# A minibinder against the strand and helix surface of an aphid SUMO

The binder covers a surface of the target where an exposed β-strand runs beside an α-helix, together with the neighbouring loops and part of the C-terminal tail. The target is small ubiquitin-related modifier 2-like from Aphidini, and the binder is a mostly helical miniprotein of 91 residues.

Target sequence: MAGNKGDAPEHINLKVLSPDNNVINFKMRIHTPFKKLMNAYCGRTGMDKTTTRFRYDGERFNETDTPYSTRMKEGDTIEVYLEQTGGCFYFNDY

Starting binder sequence: SEEELYGFTEEEIEKMAKKAYEVIKKFKEIDLETVKKELREGIRENKEIYKRRMERLKKLKGEERRKYLQKIMLSAVHNAAIKVLGNEAEV

Backbone model:
């Protein structure tokens, strides 16, 4: 039985909040780069990663950051925003 | 053509359903008609939100209208994917 003074958790659960207030709960290792979370989120939702922005506490973070390097805590929320600058969207006619 | 209960045209529904289908099929065996059914149901479950969005869309013109329409269509696709795939994932 491990004591209650063990090392930091190997995994963390983070909430990813959409602009529509939908939440996807992601479980990831604390040393996994957020690039994996961002890619997985866009893959599951169909959002284009070139127009999708991720923020923690109102601040953008690098896709090379990790839950550990950012000091995120269990149950913390990452917020998603859609960037409207740039080219055509898939729903425009071709 | 006749306007849908959800405020989207049938063409818009079909486009959203196809996009959601391409997303969901990577994770779950499903057919397009089932995805379209779930998409419609998700919009119905959030009827008041989509009514408000359609009212705003009617007041917009040109590029602003096009951008907003794209935004709400993508939102519907996203919501359909969550509805079908669930709200939990692991990376």
């Amino acid at each position: 039985m491990a004591g209650n003074k063990g090392d930091a958790p190997e995994h963390i659960n983070l909430k990813v909040l959409s602009p529509d207030n939908n939440v996807i709960n992601f479980k990831m290792r604390i040393h996994t780069p957020f690039k994996k979370l961002m890619n997985a989120y866009c893959g599951r939702t169909g959002m284009d990663k070139t127009t999708t922005r991720f923020r923690y506490d109102g601040e953008r973070f690098n896709e090379t950051d990790t839950p550990y390097s950012t000091r995120m805590k269990e149950g913390d929320t990452i917020e998603v925003y859609l960037e409207q600058t740039g080219g055509c969207f898939y729903f425009n006619d071709y | 053509s006749e306007e849908e209960l959800y405020g989207f045209t049938e063409e818009e529904i079909e486009k959203m359903a196809k996009k959601a289908y391409e997303v969901i099929k990577k994770f779950k065996e499903i057919d397009l008609e089932t995805v379209k059914k779930e998409l419609r149901e998700g919009i119905r479950e959030n009827k008041e939100i989509y009514k408000r969005r359609m009212e705003r869309l009617k007041k917009l013109k040109g590029e602003e209208r096009r951008k907003y329409l794209q935004k709400i269509m993508l939102s519907a696709v996203h919501n359909a994917a969550i509805k079908v795939l669930g709200n939990e994932a692991e990376v």

At the start, the binder's C-terminal segment pairs with the target strand from Asn25 to Lys27. Binder helix 4 lies between target Asn22 and Thr45, while helix 2 reaches target Arg44 and the tail residue Phe91.

All structures and binding changes here come from computation, and none is a laboratory measurement. Each mutant is built on, and compared with, the parent sequence, meaning the best design up to that point.

## The C-terminal segment and the flanking helices

The predicted binding call for Val91Tyr is a large loss. In the parent sequence, binder Val91 sits among target Phe26, Met28, Lys36 and Leu37, and its backbone hydrogen-bonds to that of target Lys27. The mutant cannot be placed reliably on the target. A pocket that suits a small branched side chain probably has no room for a phenol ring, and Val91 stays.

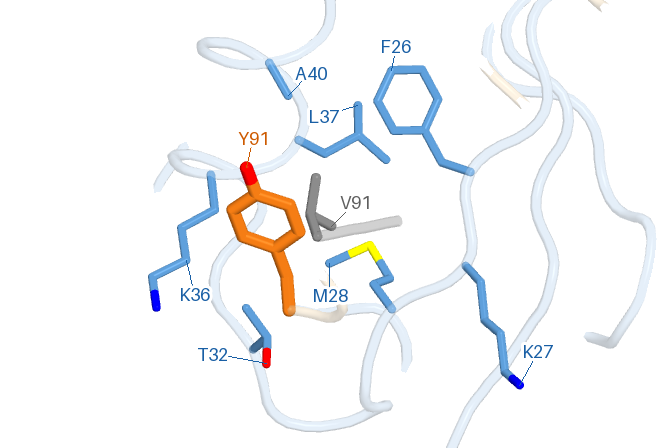
Val91Tyr, with the old side chain in gray, the new one in orange and target residues, including Phe26, Met28, Lys36 and Leu37, in blue. The close-ups each come from a single predicted structure, whose polar contacts are dashed; a bond that most other predictions lack is treated as absent in the text.

It would seem that Ala81Ile leaves predicted affinity about where it was. On binder helix 4, alanine and isoleucine alike only graze target Arg44 and Thr45, so the added bulk appears to find little to bury. Elsewhere, target Asp20 trades its bonds to binder Arg53 and Ser75 for one to His78. The mutation is not kept.

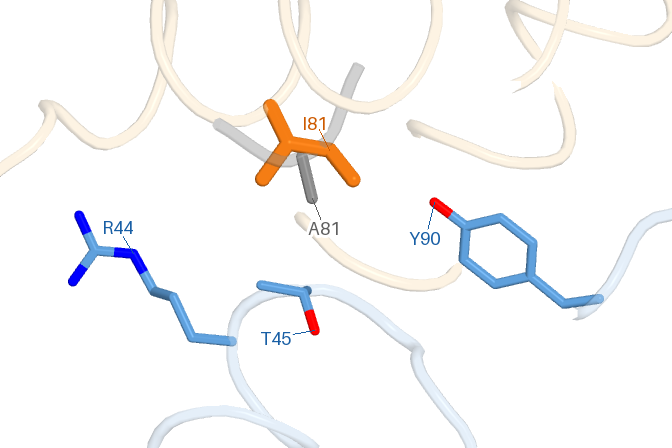
Ala81Ile beside target Arg44, Thr45 and Tyr90.

Relative to the parent sequence, Lys19Arg/Glu90Pro is predicted to strongly disfavor complex formation. Binder Lys19 originally rests against target Phe91, and binder Glu90 against target Lys27, but the mutant has no dependable bound arrangement. Proline lacks a backbone NH and restricts strand geometry, which makes it a suspect, although this pair alone cannot assign blame. Both mutations are dropped.

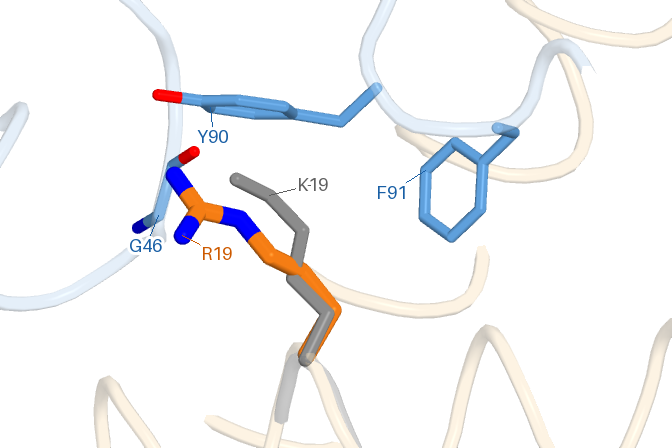
Lys19Arg near target Gly46, Tyr90 and Phe91, with the mutant laid onto the parent's pose.

With Lys71Glu, modelled binding to the target rises. Lys71, on binder helix 4, only brushes target Leu82 and Gln84. The glutamate holds no lasting contact in this comparison, and the salt bridge from binder Arg53 to target Asp20 disappears, so the contacts do not explain the gain. Lys71Glu enters the parent sequence.

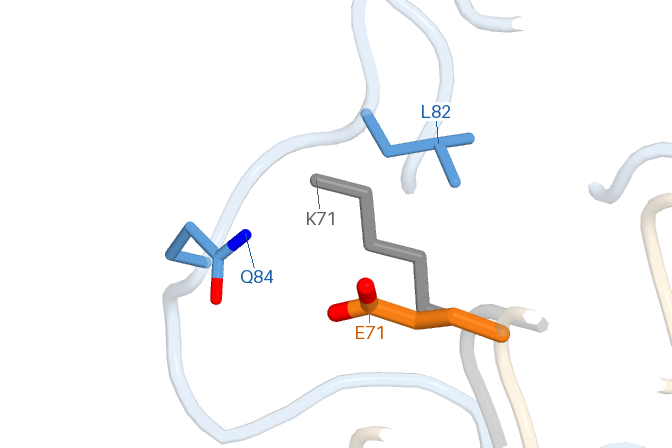
Lys71Glu with target Leu82 and Gln84.

The note on Lys19Arg alone is that it seems not to matter for predicted binding. On binder helix 2, arginine keeps the lysine's contact with target Phe91, adds packing on Tyr90, and hydrogen-bonds to the target backbone at Gly46 and Tyr90. These extra contacts bring no evident benefit, and Lys19 stays. The result also points to Glu90Pro as the likely cause of the earlier pair's loss.

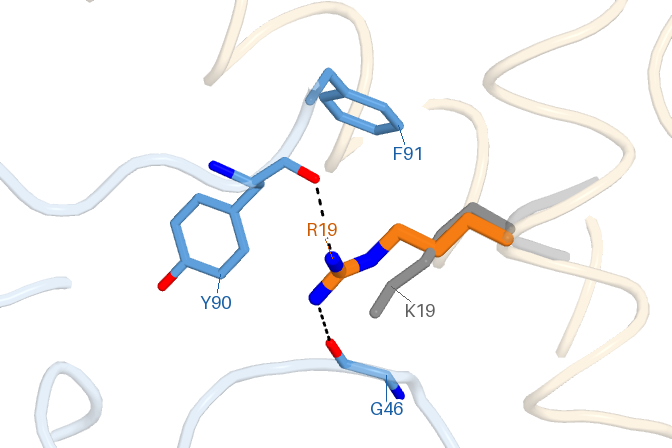
Lys19Arg beside target Gly46, Tyr90 and Phe91.

## The turn from helix 4 into the strand

For Gly86Tyr, the computed binding call is a heavy loss. Binder Gly86 lies in the loop after helix 4, in slight contact with target Arg44, and the mutant yields no trustworthy complex. Glycine can adopt backbone angles that other residues resist, so the turn may need that freedom or may simply lack space for a ring. Gly86 is retained.

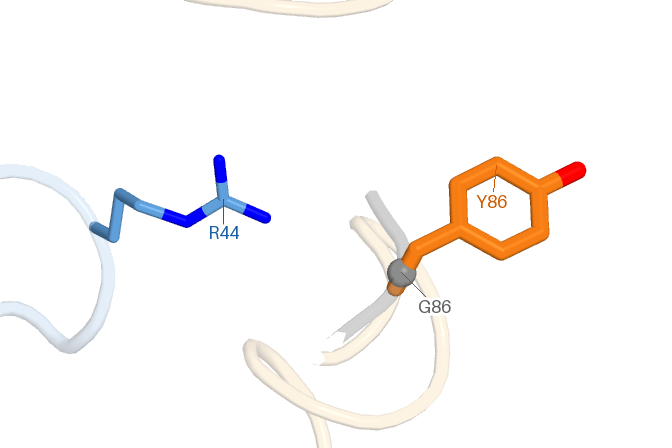
Gly86Tyr next to target Arg44.

It would seem that Ile82Leu/Glu90Tyr leaves expected affinity far lower. Binder Leu82 lies against target Asn22 and Ile24, as the isoleucine does. Binder Tyr90 keeps the contact with target Lys27 and adds packing and a hydrogen bond to target His11. However, binder Asn87 loses a backbone hydrogen bond to target Asn25, which may signal a strained entry into the strand. Neither mutation is isolated, and neither is kept.

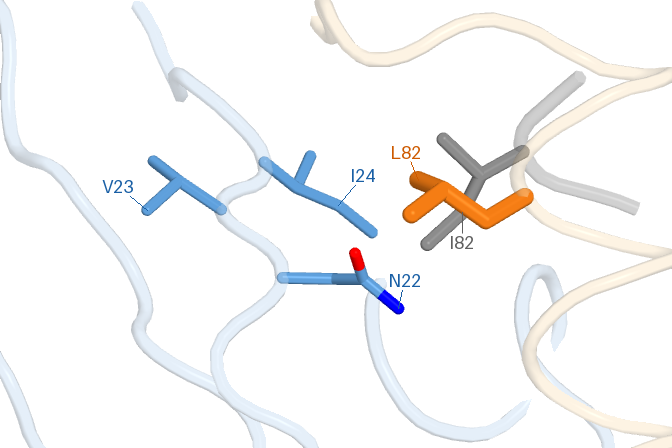
Ile82Leu against target Asn22, Val23 and Ile24.

Compared with the parent sequence, Asn87Leu sharply disfavors the modelled complex. Binder Asn87 normally ties the loop to target Asn25 through hydrogen bonds involving the backbone. With leucine, no convincing docking emerges. The side chains are similar in size, so the missing polar amide is a plausible cause, and Asn87 stays.

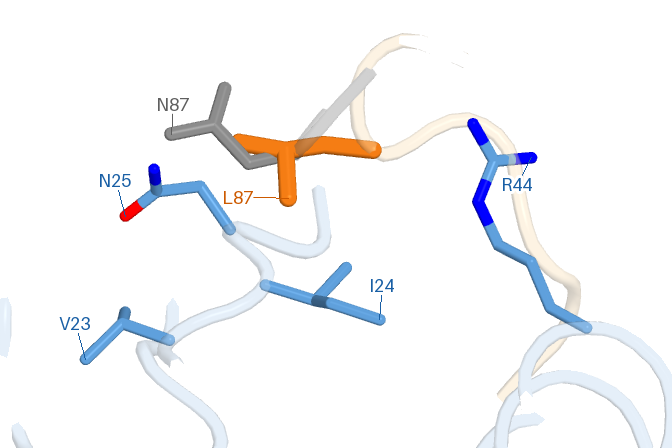
Asn87Leu near target Val23, Ile24, Asn25 and Arg44, with the mutant superimposed on the parent's pose.

On trying Asn87Gln/Glu88Asp, predicted binding drops. Binder Gln87 preserves the bonds to target Asn25 and also reaches the backbone of target Val23. Binder position 88 exchanges its backbone hydrogen bond to target Arg44 for a bond to Asn25, and binder Val91 loses touch with target Leu37. The strand may sit less well against the target helix, though either mutation could be responsible. The parent sequence is unchanged.

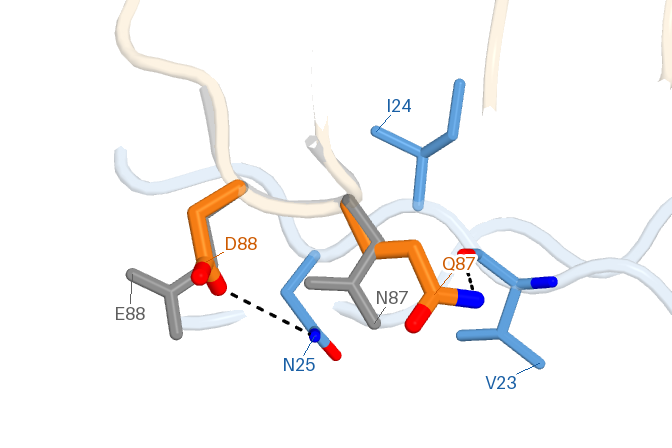
Asn87Gln/Glu88Asp alongside target Val23, Ile24 and Asn25.

## Helices 3 and 4

The entry for His78Gln/Ile82Phe is that it seems to hurt computed binding. Binder Gln78 keeps the histidine's contact with target Thr45 and adds Met47. Binder Phe82 only skims target Val23 and Ile24, whereas isoleucine nestles against Asn22 and Ile24. A poorly fitting ring is one possible reading, but the two effects are not separated. The pair is set aside.

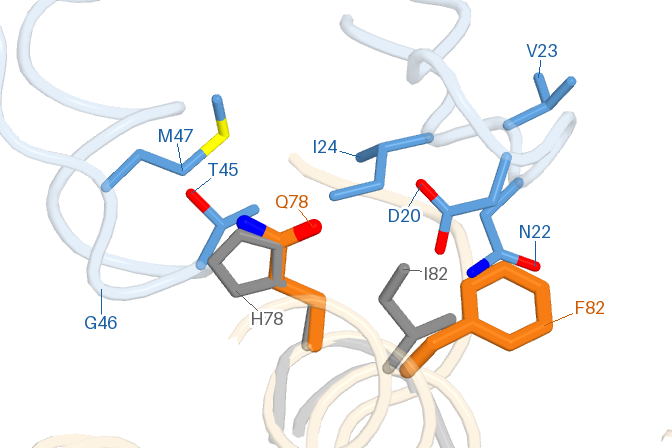
His78Gln/Ile82Phe among target residues including Asn22, Ile24, Thr45 and Met47.

The predicted binding call for Arg53Met is essentially no change. In the current parent sequence, Arg53 on binder helix 3 makes only marginal contact with target Asp20, and methionine does the same. The salt bridge seen at the start therefore appears dispensable. Arg53 remains.

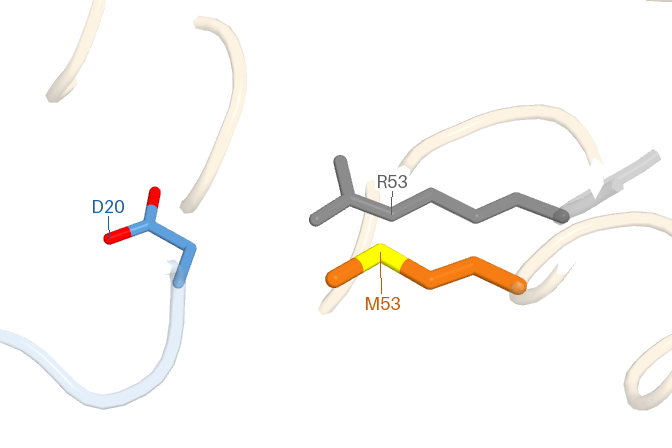
Arg53Met near target Asp20.

It would seem that His78Ile leaves modelled affinity higher. In the parent sequence, binder His78 leans on target Thr45, while isoleucine spans target Asn22, Thr45 and Met47. Binder Val23 gains packing on target Thr45, and binder Leu74 on target Leu82, although the links from binder Asn79 to target Asn22 and from binder Leu85 to target Arg44 lapse. A branched hydrocarbon probably fills this partly nonpolar patch better than a polar ring. His78Ile is carried forward.

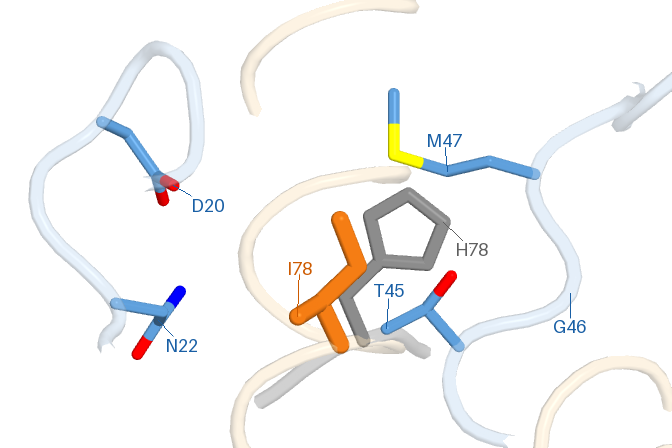
His78Ile with target Asp20, Asn22, Thr45, Gly46 and Met47.

Relative to the parent sequence, Arg66Gln is expected to leave complex formation about the same. Neither side chain at this site on binder helix 4 holds a persistent contact with the target, which fits the neutral result. The mutation is not adopted.

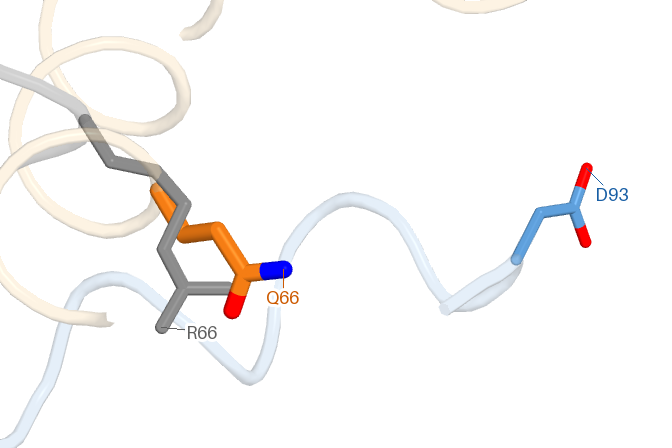
Arg66Gln and target Asp93.

With Asn46Arg/Asn79Ser, computed binding rises. Asn46 on binder helix 3 has no stable target partner, but arginine hydrogen-bonds to the backbone of target Asp20, and binder Ile49 now packs on that same residue. Binder position 79 stays at the fringe of target Asn22 with either side chain, and binder Leu74 loses target Leu82. Arginine's longer reach is an appealing explanation, but the serine may also contribute. Both join the parent sequence.

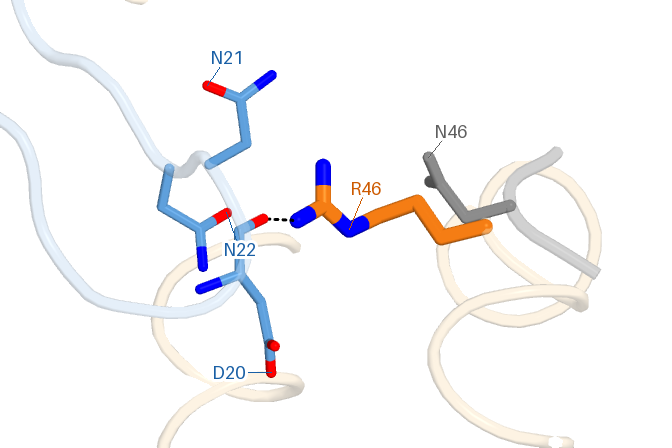
Asn46Arg beside target Asp20, Asn21 and Asn22.

## The strand edge and the adjoining groove

The comment on Glu88Tyr is that it seems to hurt predicted binding. In the binder strand, tyrosine retains the backbone hydrogen bond to target Arg44 and adds packing on target Asn25 and Lys27. Farther away, binder Ile49 loses its hold on target Asp20. The local contacts give no clear reason for the decline, and Glu88 stays.

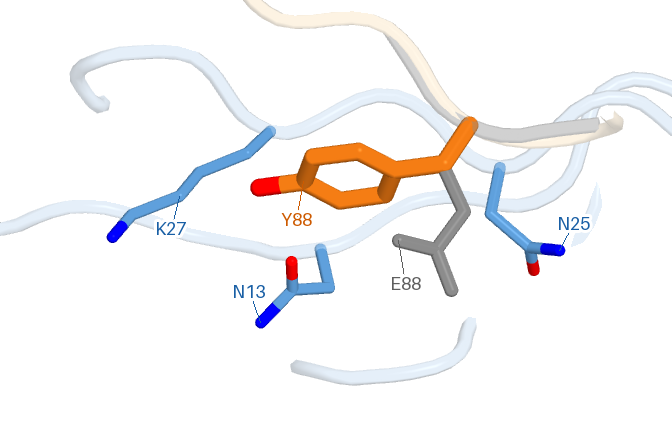
Glu88Tyr with target Asn13, Asn25 and Lys27.

For Ile78His, the modelled binding call is a large loss. Histidine still touches target Thr45 and Met47 but gives up the isoleucine's packing on Asn22. Binder Val23 slips from target Arg44 and Thr45 to Gly46, and binder Arg46 bonds to target Asn22 in place of the Asp20 backbone. This reversal supports the earlier gain and suggests that Ile78 helps seat the surrounding helices. Isoleucine is retained.

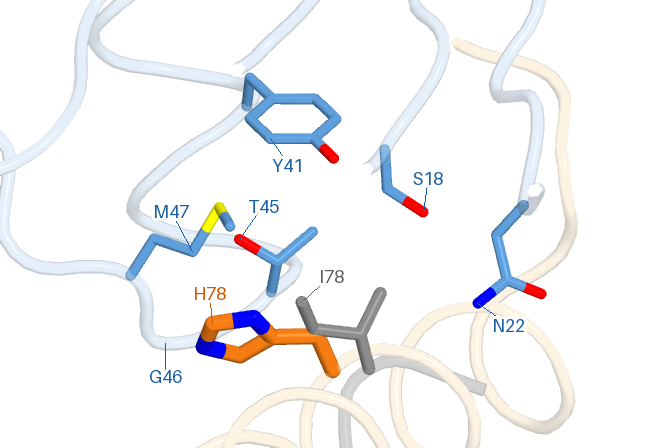
Ile78His among target Ser18, Asn22, Tyr41, Thr45, Gly46 and Met47.

It would seem that Asn87Val leaves predicted affinity much lower. Valine keeps the backbone-to-backbone bond with target Asn25 but loses the asparagine's additional bond there. The binder shifts, with its Arg46 and Ile49 losing their contacts to target Asp20 and its Gln70 losing a bond to the backbone of target Tyr90. As with leucine, a nonpolar side chain appears unable to support this junction. Asn87 stays.

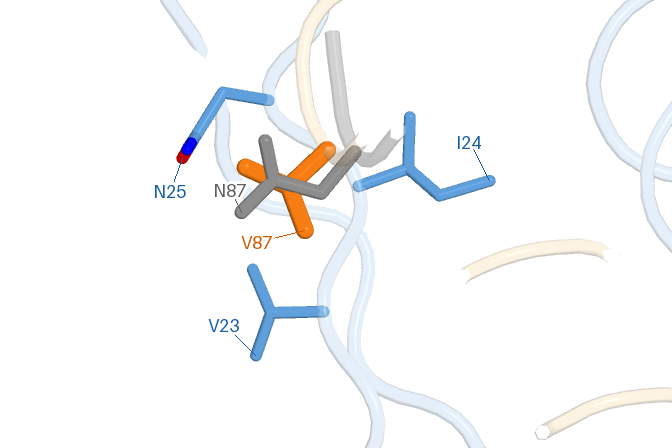
Asn87Val beside target Val23, Ile24 and Asn25.

## The interface as a whole

The best design carries Asn46Arg/Lys71Glu/His78Ile/Asn79Ser. It is predicted to bind far better than the starting design, and its interface is modelled with confidence.

Final binder sequence: SEEELYGFTEEEIEKMAKKAYEVIKKFKEIDLETVKKELREGIRERKEIYKRRMERLKKLKGEERRKYLQEIMLSAVISAAIKVLGNEAEV

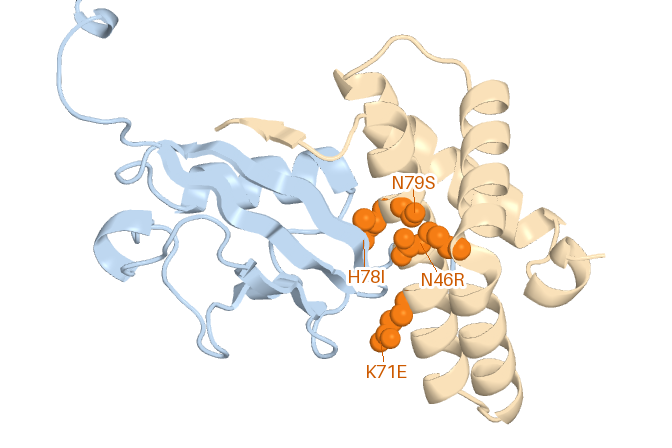
The whole final complex, with the target in pale blue, the binder in pale orange and the side chains that differ from the start as orange spheres.

The predictions favor a binder that pairs a short strand with target Asn25 to Lys27. Binder Asn87, Ala89 and Val91 supply the backbone pairing, and the compact Val91 side chain occupies the pocket formed by target Phe26, Met28, Lys36 and Leu37. The turn into this strand does best with glycine at 86 and the small polar amide of asparagine at 87.

On binder helix 4, the predictions favor branched aliphatic side chains: Ile78 against target Asn22, Thr45 and Met47, and Ile82 against target Asn22 and Ile24. The evidence is strongest for Ile78, tested in both directions, whereas Ile82 is only ever changed alongside another residue. Binder Arg46, reaching the target Asp20 backbone, is favored together with the small Ser79. Glutamate is preferred to lysine at binder position 71; it touches target Leu82 and bonds to Gln84 in the final model, though these contacts are not steady when it is first introduced. Binder Val23 and Phe27 cover the end of the target helix, and binder Met73 meets target Phe91, but these positions are untested.

The predictions argue against tyrosine at binder positions 86, 88 and 91, leucine or valine at 87, histidine at 78 and, probably, proline within the strand. They give no reward for extra contacts from position 19 or extra bulk at 81. What they favor is an undisturbed turn and strand, with well-fitted aliphatic packing beside them.